# Study Guide: An Antibody Fv Against Holo-[acyl-carrier-protein] Synthase

The target is a bacterial holo-[acyl-carrier-protein] synthase.

Target sequence: MIHGIGIDMVAVSRMRDNIDQYGNNFASKILNDHELKEYESVSSPAHYLAKHFAAKEALTKALGTGFRDGISLKNISIHHETSGQPRIVCDGKTREIMSSIGIVSCHLSLSDEKDYAYACVVLEKTHAAGH

Starting antibody Fv, with each chain numbered sequentially: VH: QVQLQESGPGLVKPSETLSLTCTVSGSSLSSYSVHWVRQPPGKGLEGLGVIRIRGTLYYNSALMSRVTISKDNSKSQVSLKMSSLTAADTAVYYCARIKLSLGEAVWGQGTTVTVSS VL: DIQMTQSPSSLSASLGDRVTISCSASQGIFGMLNWYQQKPDGTVKLLIYYANKLQSGVPSRFSGSGSGTDYTLTISSLQPEDIATYYCQQDFWGTMTFGGGTKLEIK

Every structure and every verdict on binding here is computed; nothing was measured.

## 1. Heavy-chain R54K + light-chain F30M

How would R54K in heavy-chain CDR-H2, together with F30M in light-chain CDR-L1, change the binder's engagement with the target?

Result: It is predicted to weaken engagement greatly. In the baseline, heavy-chain R54 forms a salt bridge with target D20 and lies against target R16, despite the like charge. Light-chain F30 packs against target F53, F67 and L73. The variant has no reliable modelled pose, so its contacts cannot explain the drop. Lysine keeps the positive charge, so lost charge is probably not the reason.

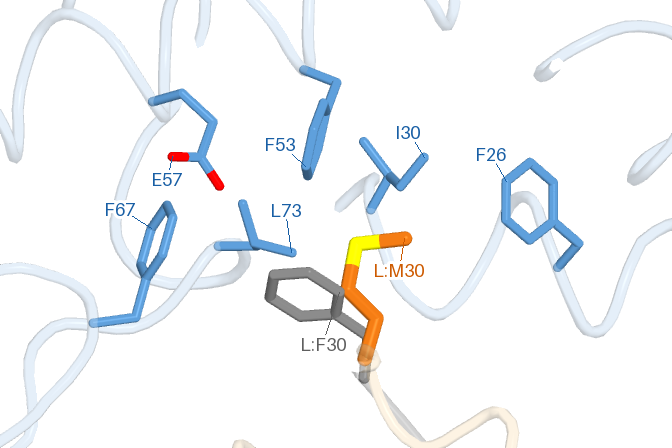
Close-up of light-chain F30M near target F53, F67 and L73, with the old side chain gray, the new one orange and the target's residues blue. Here and below, any dashes link polar atoms that lie close in one sampled model; the text counts only contacts that most of the models share.

## 2. Heavy-chain Y58E + light-chain K53H + light-chain D91T

Please excuse the basic question, but what do Y58E in CDR-H2, K53H in CDR-L2 and D91T in CDR-L3 do to affinity for the target?

Result: Together they reduce it, according to the prediction. Heavy-chain Y58 hydrogen-bonds to target D17; E58 instead forms a salt bridge with target R14. Light-chain D91 both hydrogen-bonds to and packs on target Y22, while T91 keeps only the hydrogen bond. Position 53 makes slight contact with target N25 either way. Perhaps a negative glutamate is unwelcome near the acidic D17, though the three changes are not separated.

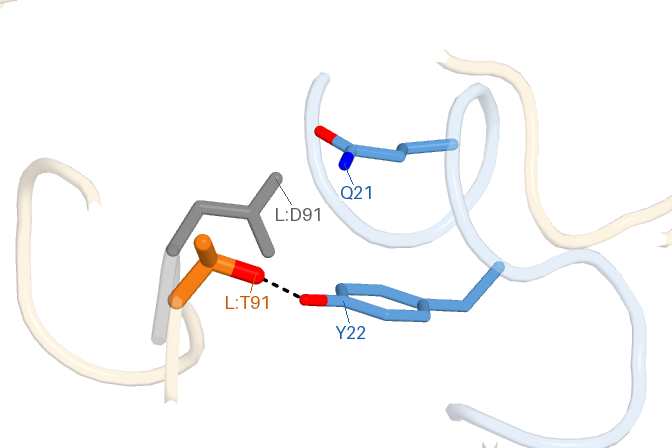
Close-up of light-chain D91T beside target Q21 and Y22.

## 3. Heavy-chain R52F + light-chain F30H + light-chain F92Y

Would you expect R52F in CDR-H2, F30H in CDR-L1 and F92Y in CDR-L3 to help this binder engage the target?

Result: No, the variant is predicted to engage far less well. In the baseline, heavy-chain R52 packs on target D17. Light-chain F30 sits against target F53, F67 and L73, and light-chain F92 packs on target F26 and F53 while its backbone hydrogen-bonds to target R14. No trustworthy pose emerges for the variant. One inference is that phenylalanine at heavy-chain 52 gives up a positive charge that suits D17, but any of the three changes could be responsible.

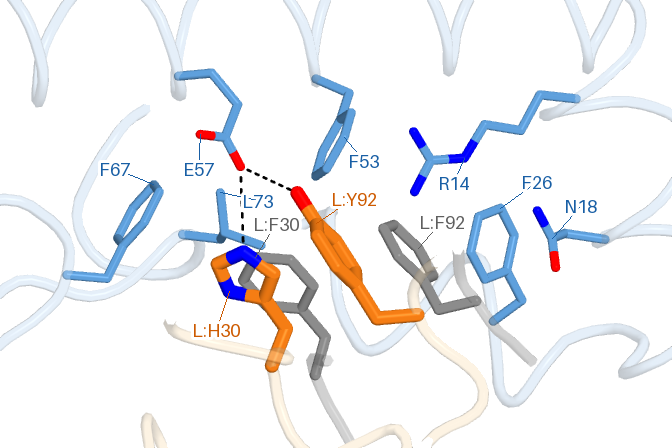
Close-up of light-chain F30H and F92Y near target R14, F26, F53, F67 and L73.

## 4. Heavy-chain K99Y + light-chain Y50G

How would K99Y in CDR-H3, combined with Y50G in CDR-L2, change the binder's engagement with the target?

Result: The variant is predicted to engage more weakly. Light-chain Y50 packs on target Y22 and N25, and its side chain hydrogen-bonds to the backbone of Y22. G50 loses all of this and only brushes target K29. Heavy-chain position 99 stays at the edge of target D20 and Q21 with either residue. Elsewhere, light-chain W93 moves from target F53 to M15, heavy-chain Y58 gains packing on target R14, and the backbone of light-chain D91 gains a hydrogen bond to Y22. Glycine has no side chain to fill the space, which may outweigh those gains.

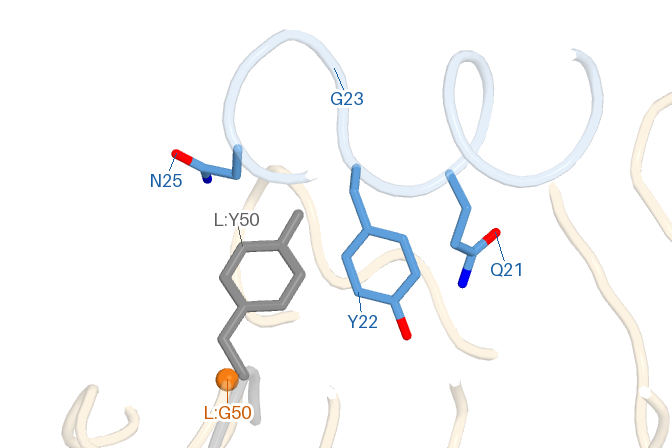
Close-up of light-chain Y50G near target Y22, G23 and N25.

## 5. Heavy-chain R54H + light-chain F92Y

Please excuse the basic question, but what does R54H in CDR-H2, paired with F92Y in CDR-L3, do to affinity for the target?

Result: It is predicted to reduce it sharply. The baseline's heavy-chain R54 has its salt bridge with target D20, and light-chain F92 packs on target F26 and F53. The variant cannot be placed with confidence, so the fate of these contacts is unknown. Histidine is usually less positively charged than arginine, which may weaken the attraction to D20; the part played by F92Y remains unresolved.

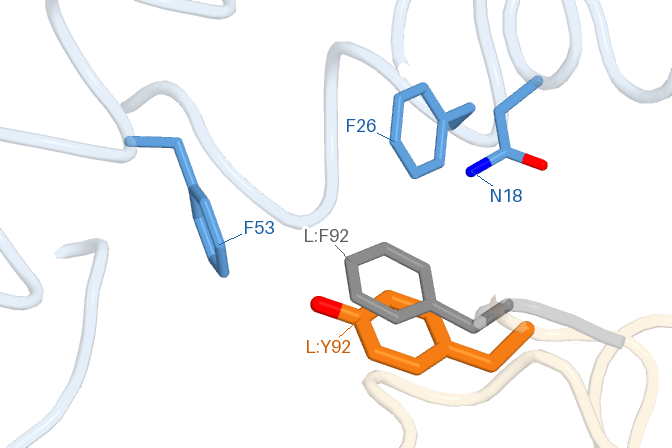
Close-up of light-chain F92Y near target N18, F26 and F53.

## 6. Heavy-chain R52E + heavy-chain K99R

Would you expect R52E in CDR-H2 and K99R in CDR-H3 to help this binder engage the target?

Result: No, they should hinder engagement severely, by prediction. Heavy-chain R52 rests on target D17, whereas K99 is only marginally in touch with target D20 and Q21. The variant yields no dependable pose. A likely inference is that glutamate at position 52 sets a negative charge against the negative D17, though K99R is not tested separately here.

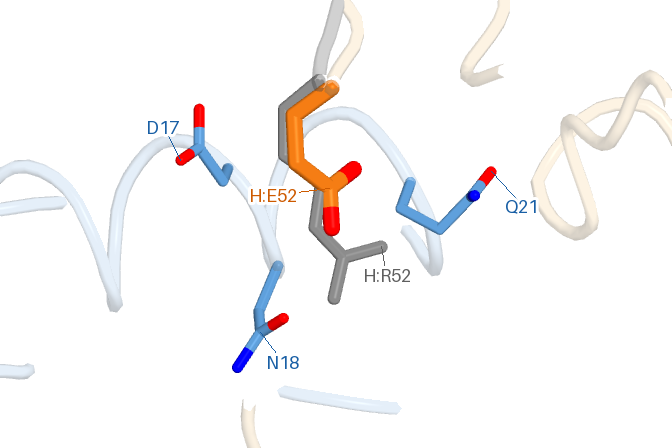
Close-up of heavy-chain R52E near target D17, N18 and Q21.

## 7. Heavy-chain R52K + heavy-chain S101A

How would R52K in CDR-H2 and S101A in CDR-H3 change the binder's engagement with the target?

Result: They are predicted to strengthen engagement, and both changes carry forward into a new baseline. Heavy-chain K52 still packs on target D17. A101 keeps the backbone-to-backbone hydrogen bond with target Q21 and the packing on target Y22. Because these contacts match the old ones, they do not explain the gain. They do suggest that a positive residue at 52 and a small one at 101 are tolerated.

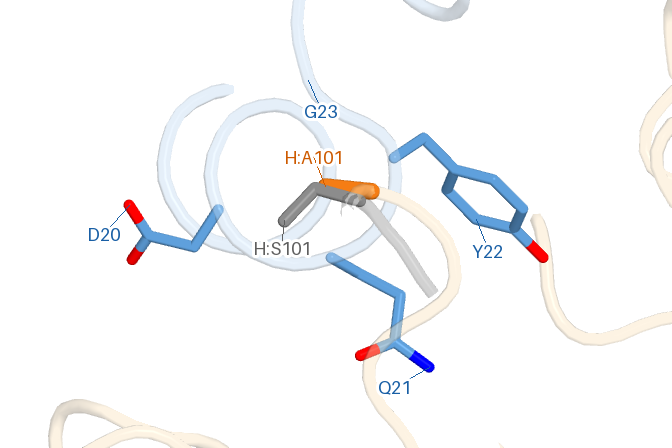
Close-up of heavy-chain S101A near target D20, Q21 and Y22.

## 8. Light-chain F30Y + light-chain Y50V

Please excuse the basic question, but what do F30Y in CDR-L1 and Y50V in CDR-L2 do to affinity for the target?

Result: They raise it, the prediction says, and both join the baseline. Light-chain Y30 packs on target I30, F53, E57 and L73 and adds a hydrogen bond to E57. V50 keeps the packing on target Y22 and N25 but loses the hydrogen bond to Y22's backbone. Light-chain N34 now hydrogen-bonds to Y22, while light-chain K53 and the backbone of heavy-chain L100 do so to N25. Light-chain F92's backbone bond to target N18 and W93's packing on F53 disappear. Tyrosine's mix of ring and hydroxyl plausibly suits a site that is both greasy and polar.

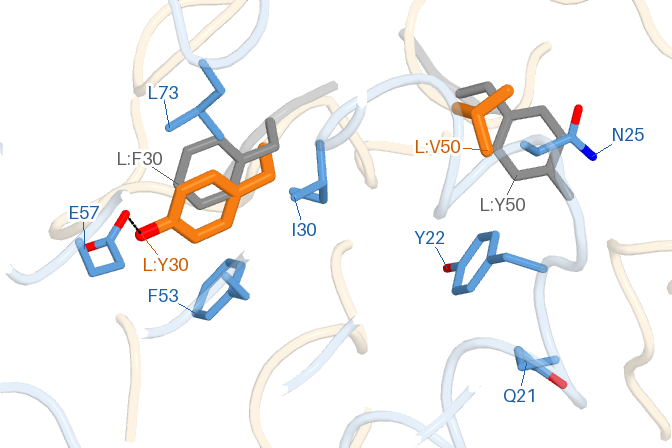
Close-up of light-chain F30Y and Y50V near target Y22, N25, F53, E57 and L73.

## 9. Light-chain Y30S + light-chain D91L

Would you expect Y30S in CDR-L1 and D91L in CDR-L3 to help this binder engage the target?

Result: No, the pair is predicted to hinder engagement. Light-chain S30 loses the hydrogen bond to target E57 and has only faint contact with target K29, F53 and L73. D91's side-chain hydrogen bonds to target Q21 and Y22 give way to L91's packing on Q21 and a backbone bond to Y22. Hydrogen bonds from heavy-chain T56 to D17, heavy-chain L100 to N25 and light-chain N34 to Y22 also vanish, though light-chain F92's backbone regains one to N18. Serine is probably too small to replace tyrosine's packing.

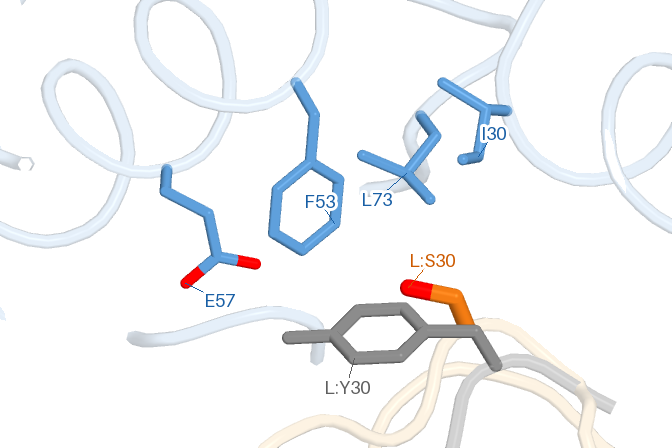
Close-up of light-chain Y30S near target I30, F53, E57 and L73.

## 10. Heavy-chain I98V + light-chain M32F

How would I98V in CDR-H3 and M32F in CDR-L1 change the binder's engagement with the target?

Result: They are predicted to leave it about the same, so the baseline stands. Light-chain F32 still packs on target Y22, F26 and K29, and heavy-chain position 98 remains in marginal contact with target Q21. Light-chain Y30 gains packing on target F67, while hydrogen bonds to N25 from heavy-chain L100 and light-chain K53 are lost, as is light-chain F92's packing on N18. Both changes swap one nonpolar side chain for another, which may account for the small effect.

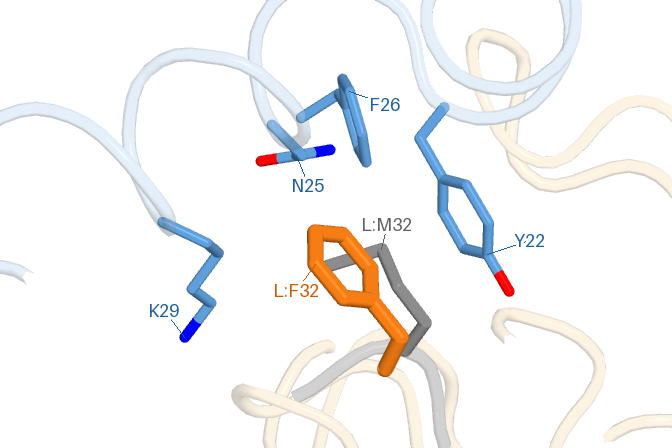
Close-up of light-chain M32F near target Y22, F26 and K29.

## 11. Light-chain Y30K + light-chain V50N

Please excuse the basic question, but what do Y30K in CDR-L1 and V50N in CDR-L2 do to affinity for the target?

Result: They are predicted to reduce it by a wide margin. In the baseline, light-chain Y30 packs on target I30, F53, E57 and L73 and hydrogen-bonds to E57, while V50 packs on target Y22 and N25. The variant's own pose is too uncertain to interpret. Possibly the loss of nonpolar surface at both positions matters, but the two effects cannot be separated.

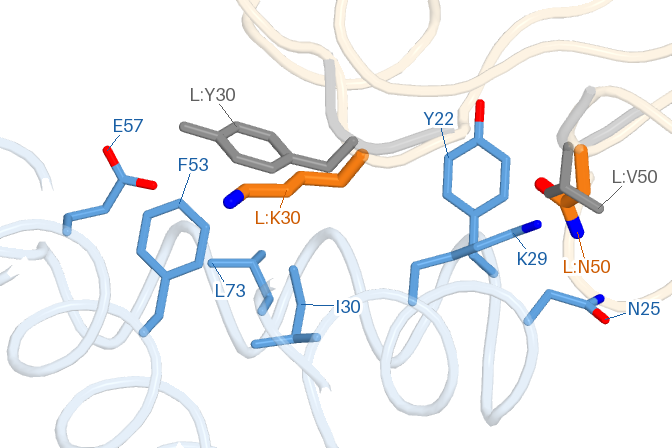
Close-up of light-chain Y30K and V50N, laid onto the earlier design's pose, near target Y22, N25, F53 and E57.

## 12. Heavy-chain K99R + light-chain G28W + light-chain F92L

Would you expect K99R in CDR-H3, G28W in CDR-L1 and F92L in CDR-L3 to help this binder engage the target?

Result: Yes, they should help, by prediction, and all three enter the baseline. Heavy-chain R99 gains a side-chain hydrogen bond to the backbone of target D20. Light-chain W28 packs on target R68 and D69, where G28 made no lasting contact. L92 keeps packing on target F26, gives up F53, and gains a backbone hydrogen bond to N18. Light-chain Y30 also hydrogen-bonds to R68, heavy-chain Y58 packs on R14, and light-chain W93 reaches M15. The bond from L100's backbone to N25 and light-chain M32's packing on K29 are lost. Tryptophan's large surface may help, but no single change earns the credit.

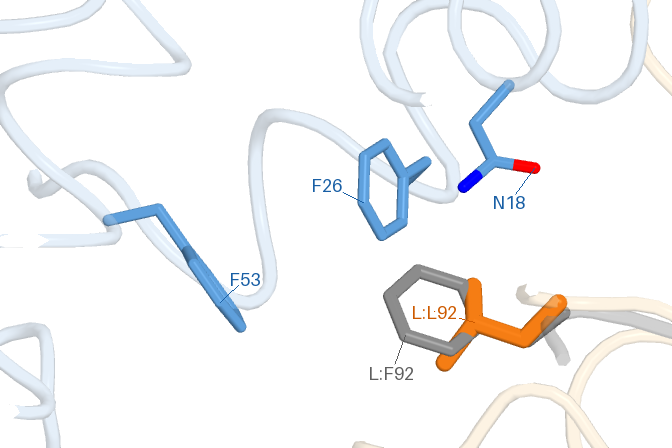
Close-up of light-chain F92L near target N18, F26 and F53.

## 13. Heavy-chain K52V + heavy-chain L100E + light-chain Y30I

How would K52V in CDR-H2, L100E in CDR-H3 and Y30I in CDR-L1 change the binder's engagement with the target?

Result: Together they are predicted to weaken engagement. Heavy-chain V52 still packs on target D17, and E100 even adds side-chain hydrogen bonds to target Q21 and Y22. Light-chain I30 packs on target F26, K29, I30 and F53 but loses Y30's hydrogen bonds to E57 and R68. Light-chain W28 trades D69 for F67, and D91 stops packing on Y22. Isoleucine cannot form side-chain hydrogen bonds, a plausible part of the loss.

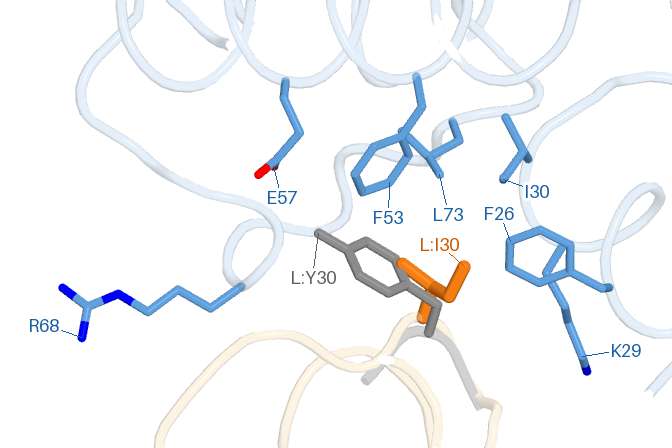
Close-up of light-chain Y30I near target F26, K29, F53, E57 and R68.

## 14. Heavy-chain Y58N + light-chain Y30L + light-chain L92F

Please excuse the basic question, but what do Y58N in CDR-H2, Y30L in CDR-L1 and L92F in CDR-L3 do to affinity for the target?

Result: They leave it roughly alone, by prediction, and the baseline is kept. Heavy-chain N58 loses the hydrogen bond to target D17 and the packing on R14. Light-chain L30 loses the bonds to E57 and R68 but packs on target F26, K29 and I30. F92 packs on R14, F26 and F53, and its backbone bonds to R14 instead of N18. Light-chain W93 lets go of M15 and F53. The new nonpolar packing may offset the lost polar contacts.

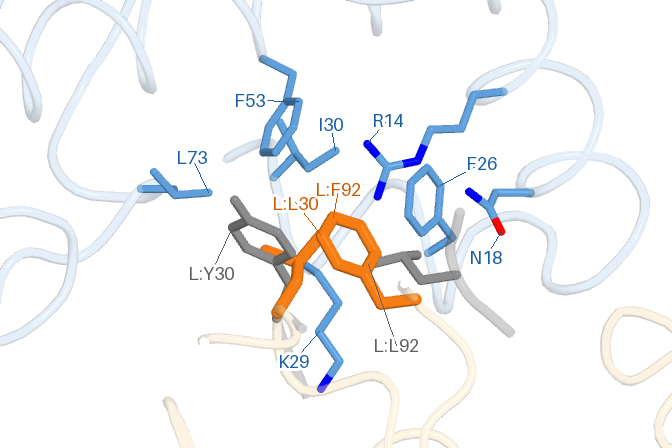
Close-up of light-chain Y30L and L92F near target R14, F26, K29 and F53.

## The best design and what this target wants

The best design is the baseline from question 12, predicted to be far better than the start. It carries heavy-chain R52K, K99R and S101A, and light-chain G28W, F30Y, Y50V and F92L.

Final sequence: VH: QVQLQESGPGLVKPSETLSLTCTVSGSSLSSYSVHWVRQPPGKGLEGLGVIKIRGTLYYNSALMSRVTISKDNSKSQVSLKMSSLTAADTAVYYCARIRLALGEAVWGQGTTVTVSS VL: DIQMTQSPSSLSASLGDRVTISCSASQWIYGMLNWYQQKPDGTVKLLIYVANKLQSGVPSRFSGSGSGTDYTLTISSLQPEDIATYYCQQDLWGTMTFGGGTKLEIK

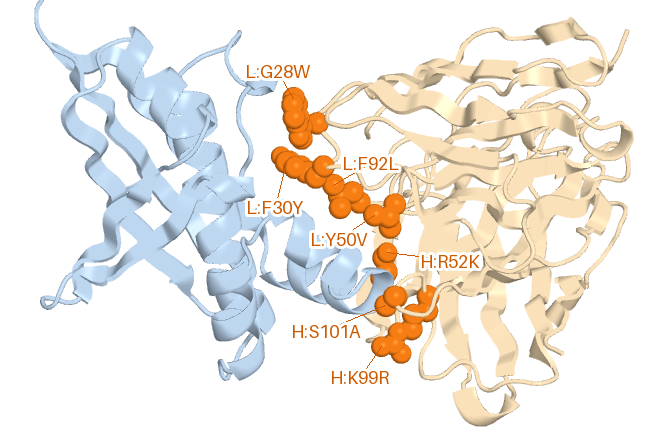
The whole final complex, with the target pale blue, the binder pale orange and the side chains that differ from the start shown as orange spheres.

On the heavy chain, the predictions favor positive side chains facing the target's acidic D17 and D20: lysine at 52, and arginine at 54 and 99. Glutamate at 52 looks worth avoiding, and both replacements of R54 coincide with severe losses, though always alongside another change. Y58 offers contacts to D17 and R14, but its loss was tolerated in one combination. Positions 100 and 101 hold target Q21 through their backbones, and alanine suffices at 101.

On the light chain, position 30 favors tyrosine, which combines packing on F53 and L73 with hydrogen bonds to E57 and R68. Serine, lysine, methionine, histidine and isoleucine all appear in weaker variants, while leucine appears in one that holds level. Tryptophan at 28 adds surface over R68 and D69. Position 50 favors compact, nonpolar valine over glycine or asparagine, and position 91 favors aspartate, which hydrogen-bonds to Q21 and Y22. At 92, leucine or phenylalanine appears workable, while tyrosine appears only in strongly weakened variants. Most of these changes were tested in combination, so each lesson is a lead, not a proven rule.